The target was the fibulin C-terminal Ig-like domain-containing protein from Clastoptera arizonana.

Target sequence: MRGTYRCNSITCPSDYNRDKLHKNRCKRISMECREGDTECLRKPMSYSFHFITLVSNMTINGGALDLFTMRGPLWKSTTVNFNLELTSAQTPPTVDPATRNAFLLTTTAHNQCSIRLVQTLYGPQDIHLQLTMEFYYNGVYGGTTISKVSIFVSQYDF

Starting minibinder: HLTKKELHKLNRKINLPKSKKFLIDQGFLTEEDLKKAKIKLEFKEYDNLYVTIEYDGITFINIFPPLKN

Predicted starting complex, target first:
Amino acid sequence: MRGTYRCNSITCPSDYNRDKLHKNRCKRISMECREGDTECLRKPMSYSFHFITLVSNMTINGGALDLFTMRGPLWKSTTVNFNLELTSAQTPPTVDPATRNAFLLTTTAHNQCSIRLVQTLYGPQDIHLQLTMEFYYNGVYGGTTISKVSIFVSQYDF
Amino acid sequence: HLTKKELHKLNRKINLPKSKKFLIDQGFLTEEDLKKAKIKLEFKEYDNLYVTIEYDGITFINIFPPLKN
Repeated sequence: MRGTYRCNSITCPSDYNRDKLHKNRCKRISMECREGDTECLRKPMSYSFHFITLVSNMTINGGALDLFTMRGPLWKSTTVNFNLELTSAQTPPTVDPATRNAFLLTTTAHNQCSIRLVQTLYGPQDIHLQLTMEFYYNGVYGGTTISKVSIFVSQYDF
Repeated sequence: HLTKKELHKLNRKINLPKSKKFLIDQGFLTEEDLKKAKIKLEFKEYDNLYVTIEYDGITFINIFPPLKN
């Protein structure tokens, strides 16, 4: 089945396969690591891919715009660390690229966070965010998952 | 002046087609893809309309501001 060029551009990293059940997700093929290879032990279990479009010049009056929510394991014995990174912002020369400061990471419930937009963005621009979740069971590291969030800011009011 | 319910109805009527046209025009989906897609419309914080279009396990979210009287 053929999607658009952008949908078809989801390529899983080496050592990951496209999940049959959740097609926006790449799952790690093997969890086996050589003894003492801590980098391998911390390698993400999965990646997920998400796409958002925004109208240029949206007014952020009195608050923030909720863009994306991620949830970790729900059990009371679990805790999570969330980290948000802006990996790129691609614009023509006439548009100021977004910075990390345009986005706020907010804890919204037990083991849940949201990415919120807190600055007006102008288009056209193509923004790539990475949300990393590390989870722990009773203080013991349990794994890492990554959400890749692509945001396209339109230059049009549609 | 329209009521809030009437403004929501009008917002869906105007912006769902814009969301579909945007995805086609940008080359994300074809018209044929959209016939198979799952579509959800929600009003969230600040009365913004969230148009969620899911196709082949991939989700697109278009966000539109509220309509005003």

Every structure and binding effect described here came from computation, and none was measured.

The first mutant of the binder was p.Lys18Met/p.Asp25Gln, both in the helix. Lys18 had rested against target Phe158, while Asp25 had no steady partner. With these substitutions, predicted binding was better, and the mutant became the current lead. Met18 made no lasting contact, and Gln25 only brushed target Tyr156. Elsewhere, binder Phe22 traded target Phe152 for Tyr156, binder Phe28 reached target Phe51, and binder Glu45 lost its salt bridge to target Arg116. The gain may have come indirectly, from the helix settling differently.

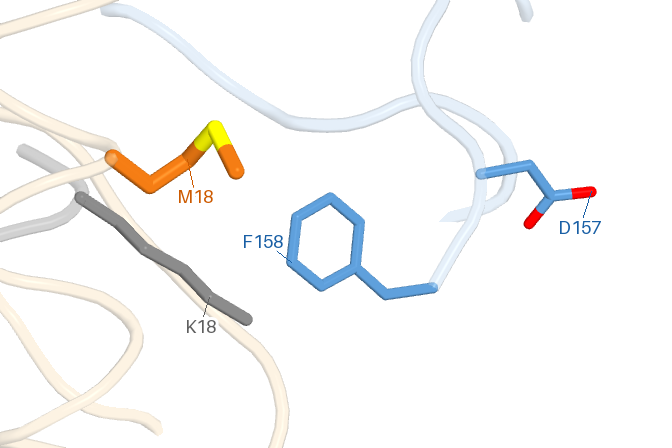
Binder p.Lys18Met beside target Asp157 and Phe158, with the old side chain gray, the new one orange and target residues blue. Here and below, any dashes link polar atoms that lie close in one sampled model; the description keeps to bonds found in a majority of the models.

Next came p.Asn62Leu/p.Pro65Phe. Asn62, in the binder's third strand, had hydrogen-bonded to target Thr53, and Pro65, in the loop beyond, had nestled against target Val55, Met58 and Phe158. With both substitutions, the complex was predicted to be far less stable, and the current lead stayed. The binder could not be placed reliably. Leucine cannot make that side-chain hydrogen bond, and phenylalanine lacks proline's compact rigidity, so either could have been responsible.

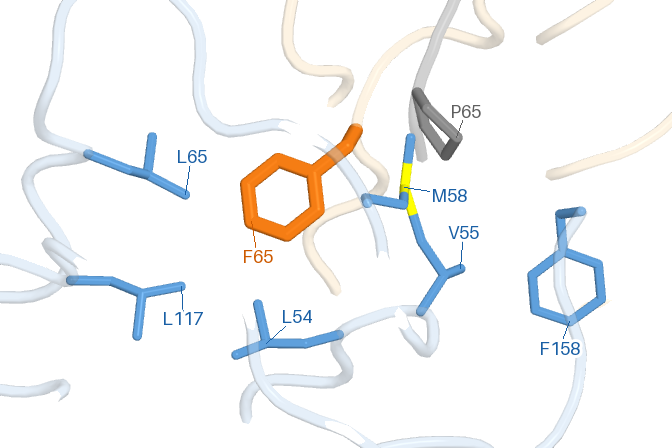
Binder p.Pro65Phe with target Val55, Met58 and Phe158.

In p.Ile58Leu/p.Phe60Tyr/p.Ile61Leu, everything happened on the third strand. Ile58 had touched target Cys7, Ile10 and Phe51, Phe60 had leaned on Phe51, and Ile61 had paired its backbone with Phe51 and Thr53. The computed verdict was much weaker binding than the current lead, which stood. No trustworthy pose emerged. These substitutions looked conservative, but leucine favors strands less than isoleucine does, and tyrosine brought a hydroxyl to a greasy patch.

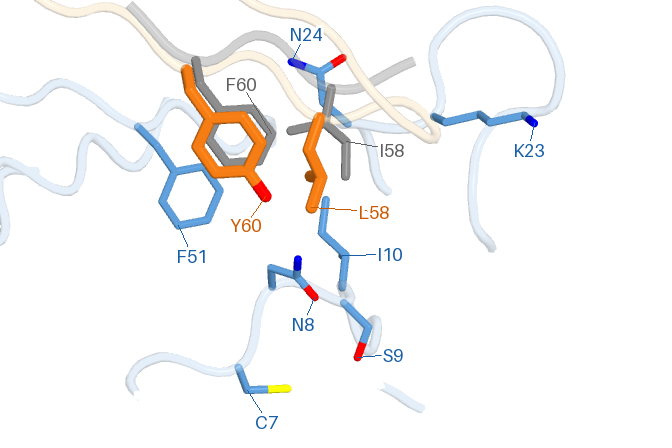
Binder p.Ile58Leu/p.Phe60Tyr with target Cys7, Ile10 and Phe51.

Then we had p.Ile14Glu/p.Phe28Lys/p.Asp56Gln. Ile14, in the helix, had no regular target contact. In the loops, Phe28 had lain against target Phe51, and Asp56 had formed a salt bridge with target Lys23. Under these substitutions, modelled binding was far better, and this became the current lead. Glu14 stayed clear of the target, Lys28 grazed its Arg6, Cys7 and Phe51, and Gln56 grazed its Cys7 and Lys23. Binder Asp33 lost a salt bridge to target Arg6, but binder Gln26 gained a hydrogen bond to target Thr53. That bond may have helped, although the contacts hardly explained so large a gain.

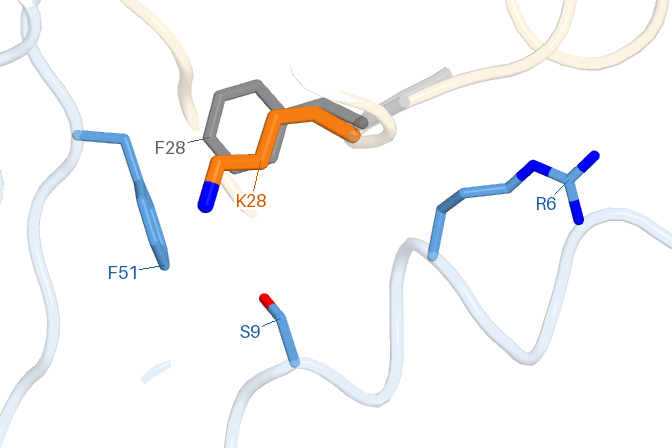
Binder p.Phe28Lys with target Arg6, Ser9 and Phe51.

The next mutant was p.Lys21Glu/p.Ile63Ala/p.Phe64Tyr. Lys21, in the helix, had hydrogen-bonded to target Tyr156. On the third strand, Ile63 had paired with the backbone of target Thr53 and touched Leu54 and Met58, while Phe64 had covered target Val55 and Phe158. Once the binder acquired these substitutions, the complex was expected to be much less stable, so they were dropped. Its pose was uncertain. Alanine plausibly left a hydrophobic gap, though the charge reversal or the added hydroxyl could also have mattered.

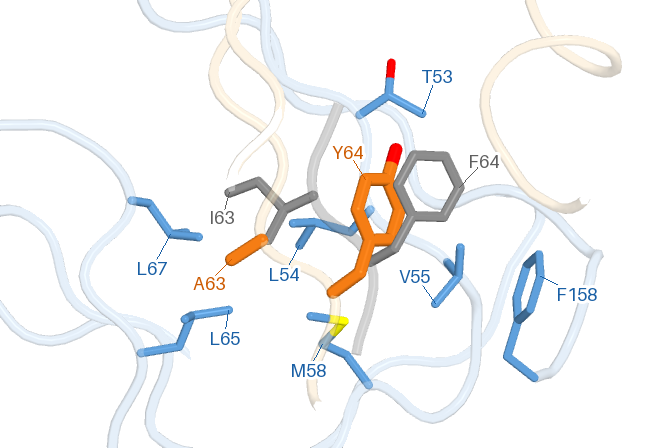
Binder p.Ile63Ala/p.Phe64Tyr, laid onto the earlier pose, with target Leu54, Val55, Met58 and Phe158.

With p.Lys28Trp/p.Ile61Phe, two aromatic side chains came in. Lys28 had only skimmed target Arg6, Cys7 and Phe51, and Ile61 had made backbone bonds to Phe51 and Thr53. The prediction was weaker binding than the current lead, which was kept. Trp28 spread over target Phe51, Thr53, Ser150 and Phe152, and Phe61 kept the backbone pairing while touching target Ile52. Binder Gln26, however, switched its hydrogen bond from target Thr53 to Asp126. The tryptophan may have crowded it out, and the extra contact evidently did not pay.

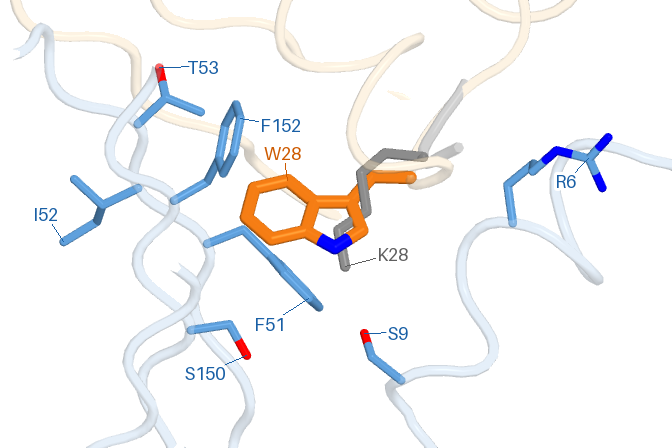
Binder p.Lys28Trp with target Phe51, Thr53, Ser150 and Phe152.

That brings us to p.Phe22Met/p.Lys28Tyr/p.Ile58Glu. Phe22, in the helix, had sat on target Thr53, Val55, Ser154 and Tyr156, Lys28 had been lightly engaged near target Phe51, and Ile58 had fitted against target Ile10 and Phe51. Under this combination, predicted binding was far worse, and the current lead remained. No dependable arrangement was found. A charge at the hydrophobic site of binder Ile58 was a likely cost, as was losing the broad ring of Phe22.

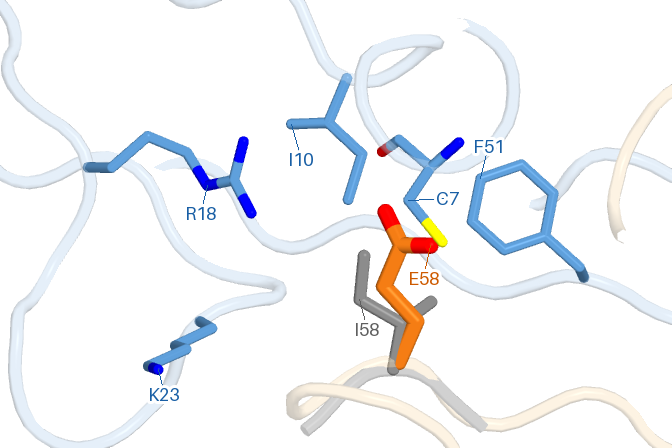
Binder p.Ile58Glu, laid onto the earlier pose, with target Ile10 and Phe51.

In p.Gln26Met/p.Ile58Met/p.Phe60Val, all the incoming residues were nonpolar. Gln26 had hydrogen-bonded to target Thr53 and touched Phe152, while Ile58 and Phe60 had shared target Phe51. With these in place, the modelled complex was far less stable, and the mutant was set aside. It had no convincing pose. Methionine could not replace the glutamine's hydrogen bond, and a flexible methionine beside a small valine probably covered target Phe51 poorly.

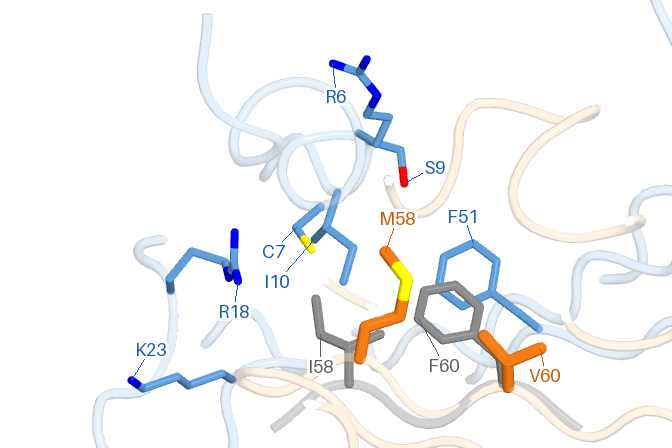
Binder p.Ile58Met/p.Phe60Val, laid onto the earlier pose, with target Ile10 and Phe51.

We then came to p.Asn48Tyr/p.Thr59Phe/p.Leu67Met. Asn48, in the second strand, had just reached target Met58, Asn61 and Leu65. Thr59, in the third, had brushed target Phe51, and Leu67, in the tail, had no stable partner. The computed call was improved binding, making this the current lead. Tyr48 lay against those same residues and hydrogen-bonded to the backbone of target Thr59 and Asn61, while binder Ile63 let go of target Met58. Phe59 still only brushed the target, and Met67 stayed free. Tyrosine, offering both a ring and a hydroxyl to the target loop, was the likeliest contributor, though it was not tested alone.

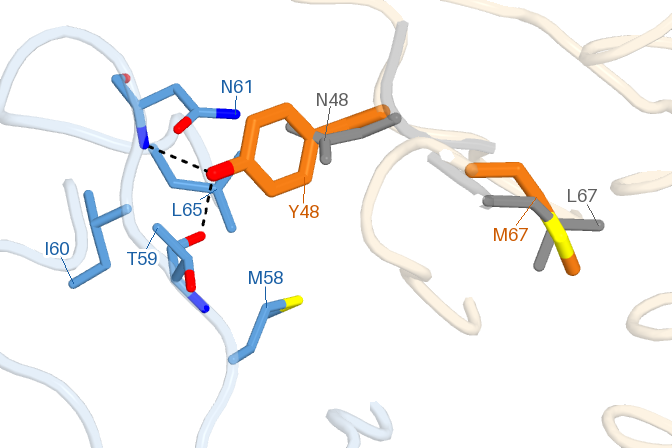
Binder p.Asn48Tyr/p.Leu67Met with target Met58, Thr59, Asn61 and Leu65.

The following mutant was p.Gly57Lys/p.Ile63Phe. Gly57, in the turn before the third strand, had passed close to target Lys23 and Asn24, and Ile63 had paired with target Thr53 while touching Leu54. Under this pair, binding was predicted to be far worse, and neither was kept. The binder's position was unresolved. Lysine may have strained the turn or repelled target Lys23, and phenylalanine may have been too bulky beside Leu54.

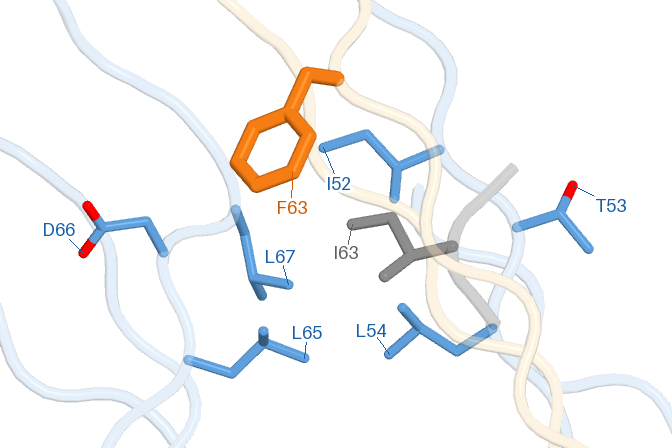
Binder p.Ile63Phe, laid onto the earlier pose, with target Thr53, Leu54 and Leu65.

Next was p.Tyr48Asn/p.Asn62Phe. Tyr48 had engaged the target loop from Met58 to Leu65, whereas Asn62 had by now only slight contact with target Thr53. Given these substitutions, the complex was computed to be much less stable, and the current lead held. The pose shifted. Asn48 touched only target Leu65, and Phe62 met target Thr53 and Phe158. Binder Gln26 lost its hydrogen bond, and binder Phe22 left target Val55 and Ser154 for Phe152. Losing the tyrosine anchor, adding a ring beside Thr53, or both, probably displaced the helix.

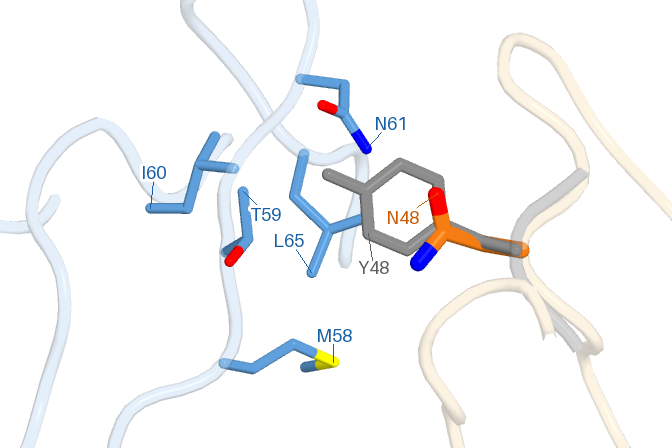
Binder p.Tyr48Asn with target Met58, Thr59, Asn61 and Leu65.

In p.Tyr55Asn/p.Ile61Thr/p.Ile63Pro, Tyr55 of the second strand had no steady target contact, while Ile61 and Ile63 had supplied the backbone pairing with target Phe51 and Thr53. The forecast was sharply weakened binding, leaving the current lead in place. No credible pose was obtained. Proline has no backbone amide hydrogen and fits badly within a sheet, so it was the chief suspect, although the other substitutions could have disturbed the binder's own fold.

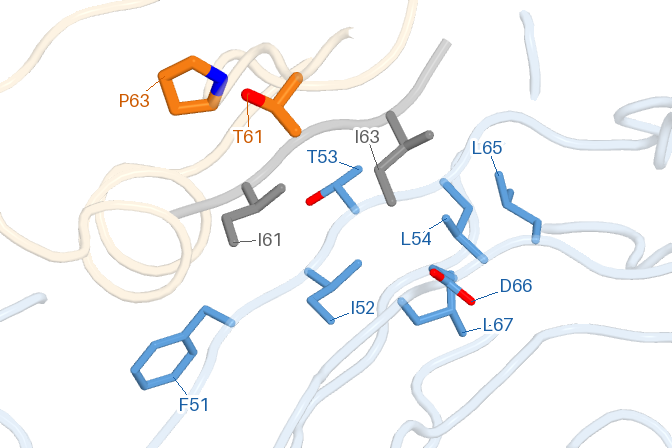
Binder p.Ile61Thr/p.Ile63Pro, laid onto the earlier pose, with target Phe51, Thr53 and Leu54.

The mutant p.His8Arg/p.Tyr48Asn/p.Asn62Phe added a helix substitution to a pair we have already met. His8 had no lasting target contact, Tyr48 had held the target loop, and Asn62 had grazed target Thr53. Under these substitutions, predicted binding was far worse, so the current lead stayed. Arg8 found no partner, Asn48 touched only target Met58, and Phe62 sat on target Thr53. The pose moved again, with the same losses at binder Phe22 and Gln26, which pointed to the shared pair as the cause.

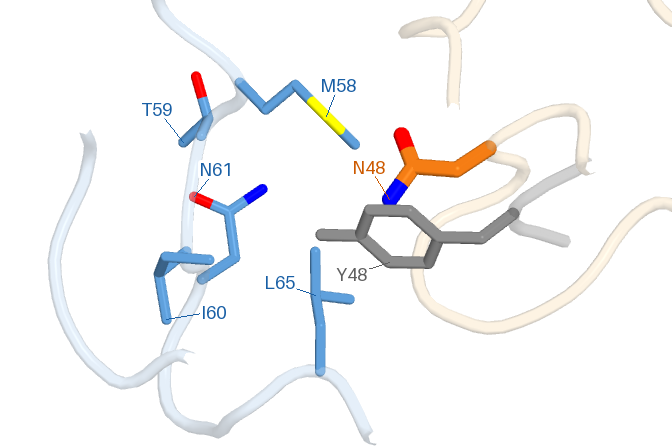
Binder p.Tyr48Asn with the target loop residues Met58, Thr59, Asn61 and Leu65.

With p.Gly27Val/p.Gly57Val/p.Pro65Leu, we turned to the binder's loops. Gly27 had brushed target Arg6, Gly57 had brushed target Lys23 and Asn24, and Pro65 had rested on target Val55 and Met58. Carrying these, the binder was expected to form a far less stable complex, and they were discarded. Its placement was unreliable. Glycine and proline often set the shape of a loop, so the damage may have been to backbone geometry.

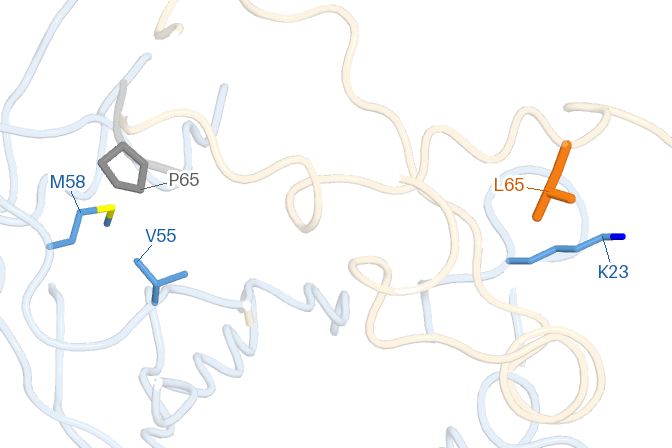
Binder p.Pro65Leu, laid onto the earlier pose, with target Val55 and Met58.

Then came p.Phe22Tyr/p.Gln26Met/p.Lys28Met. Phe22 had covered target Thr53, Val55 and Ser154, Gln26 had hydrogen-bonded to Thr53 beside Phe152, and Lys28 now lay along target Phe51. The computed result was much weaker binding, and the current lead was retained. Tyr22 exchanged Val55 for target Tyr156, Met26 kept Phe152 without the hydrogen bond, and Met28 scarcely reached Phe51. The missing bond to Thr53 was a plausible cause, though the other contacts had changed too.

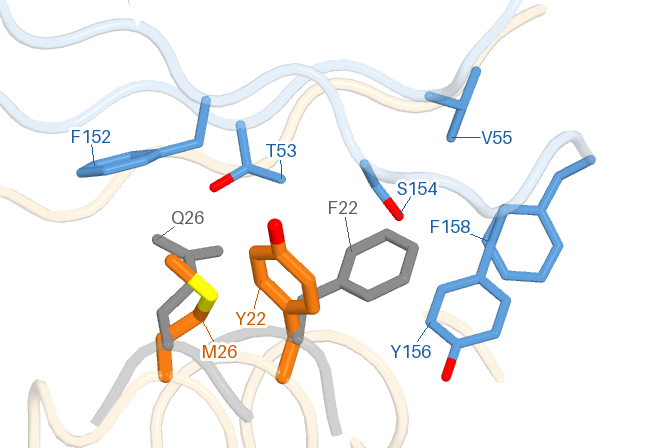
Binder p.Phe22Tyr/p.Gln26Met with target Thr53, Val55, Phe152, Ser154 and Tyr156.

In p.Tyr46Phe/p.Tyr48Met/p.Pro65Arg, the loop residue Tyr46 had touched target Asn61 and Gly62, Tyr48 had hydrogen-bonded to that target loop, and Pro65 had sat on target Val55 and Met58. Under this set, modelled binding was far worse, and it went no further. The pose shifted, with Phe46 sliding to target Gly63 and Ala64. Met48 kept target Met58 and Leu65 but made no hydrogen bonds. Arg65 gained a salt bridge to target Asp157 and a bond to the backbone of Asn57, yet binder Gln26 lost target Thr53 and Phe152. The new polar contacts apparently could not make up for the old anchors.

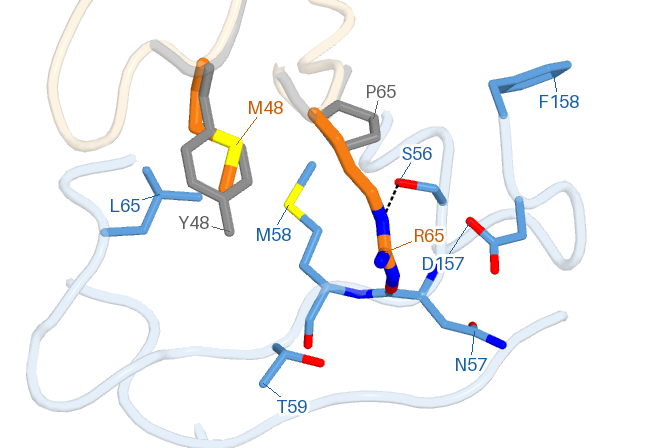
Binder p.Tyr48Met/p.Pro65Arg, with the old binder laid onto the new pose, near target Asn57, Met58, Leu65 and Asp157.

Now consider p.Ile58Met/p.Ile61Lys. Ile58 had fitted against target Ile10 and Phe51, and Ile61 had paired with the backbone of Phe51 and Thr53. With both substitutions, the predicted complex was far less stable, and the current lead stood. Met58 merely grazed Ile10 and lost Phe51. Lys61 preserved the pairing and added a hydrogen bond to the backbone of target Leu67. Backbone pairing therefore seemed insufficient, with lost hydrophobic contact or a charge near target Ile52 the probable cost.

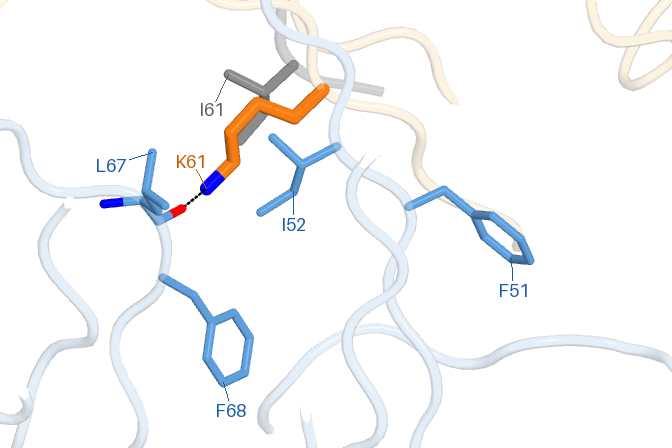
Binder p.Ile61Lys with target Phe51, Ile52, Leu67 and Phe68.

Another mutant was p.Phe22Tyr/p.Phe60Lys/p.Ile63Trp. Phe22 had lain over target Thr53, Val55 and Ser154, Phe60 against target Phe51, and Ile63 against target Leu54. The prediction was greatly weakened binding, so the current lead was unchanged. No pose could be trusted. Lysine probably made a poor substitute for the ring against Phe51, and tryptophan may have overfilled the space by Leu54. Since alanine, proline and phenylalanine at binder position 63 had also appeared only in losing mutants, isoleucine's size and shape seemed well matched.

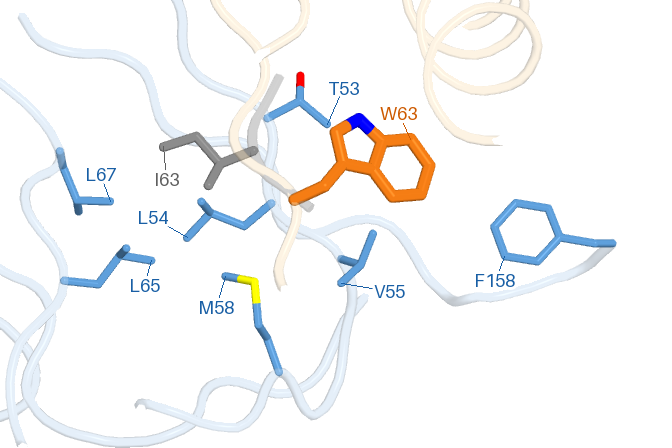
Binder p.Ile63Trp, laid onto the earlier pose, with target Thr53, Leu54, Leu65 and Leu67.

The best design overall thus carried p.Ile14Glu/p.Lys18Met/p.Asp25Gln/p.Phe28Lys/p.Asn48Tyr/p.Asp56Gln/p.Thr59Phe/p.Leu67Met. It was predicted to bind far better than the starting design, with a confidently modelled interface.

Final sequence: HLTKKELHKLNRKENLPMSKKFLIQQGKLTEEDLKKAKIKLEFKEYDYLYVTIEYQGIFFINIFPPMKN

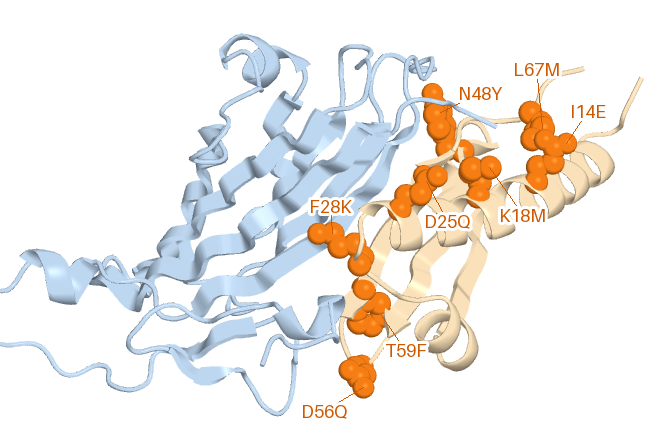
The whole final complex, with the target pale blue, the binder pale orange and the side chains that differ from the start as orange spheres.

So what did this target want? Bearing in mind that substitutions always came in groups, the predictions favored a binder strand paired with the backbone of target Phe51 and Thr53 through Ile61 and Ile63. Around it they favored fitted hydrophobic side chains: binder Ile58 and Phe60 at target Phe51, Ile63 at Leu54, and Phe64 and Pro65 at Val55.

On the helix, they favored the ring of Phe22 over target Thr53, Val55 and Ser154, and the amide of Gln26 bonded to Thr53, with a slender lysine at nearby position 28. For the target loop around Asn61, they favored tyrosine at binder position 48, supplying both surface contact and hydrogen bonds. Binder Tyr46 flanked it, as did Tyr50, which bonded to the backbone of target Asp66 and was never varied.

The predictions argued against charges at binder positions 58, 60 and 61, resizing Ile63, putting proline in the pairing strand, placing bulky hydrophobic residues at position 62, and replacing the loop glycines or Pro65. They also gave no reward for new contacts that came at the expense of Tyr48 or the Gln26 hydrogen bond.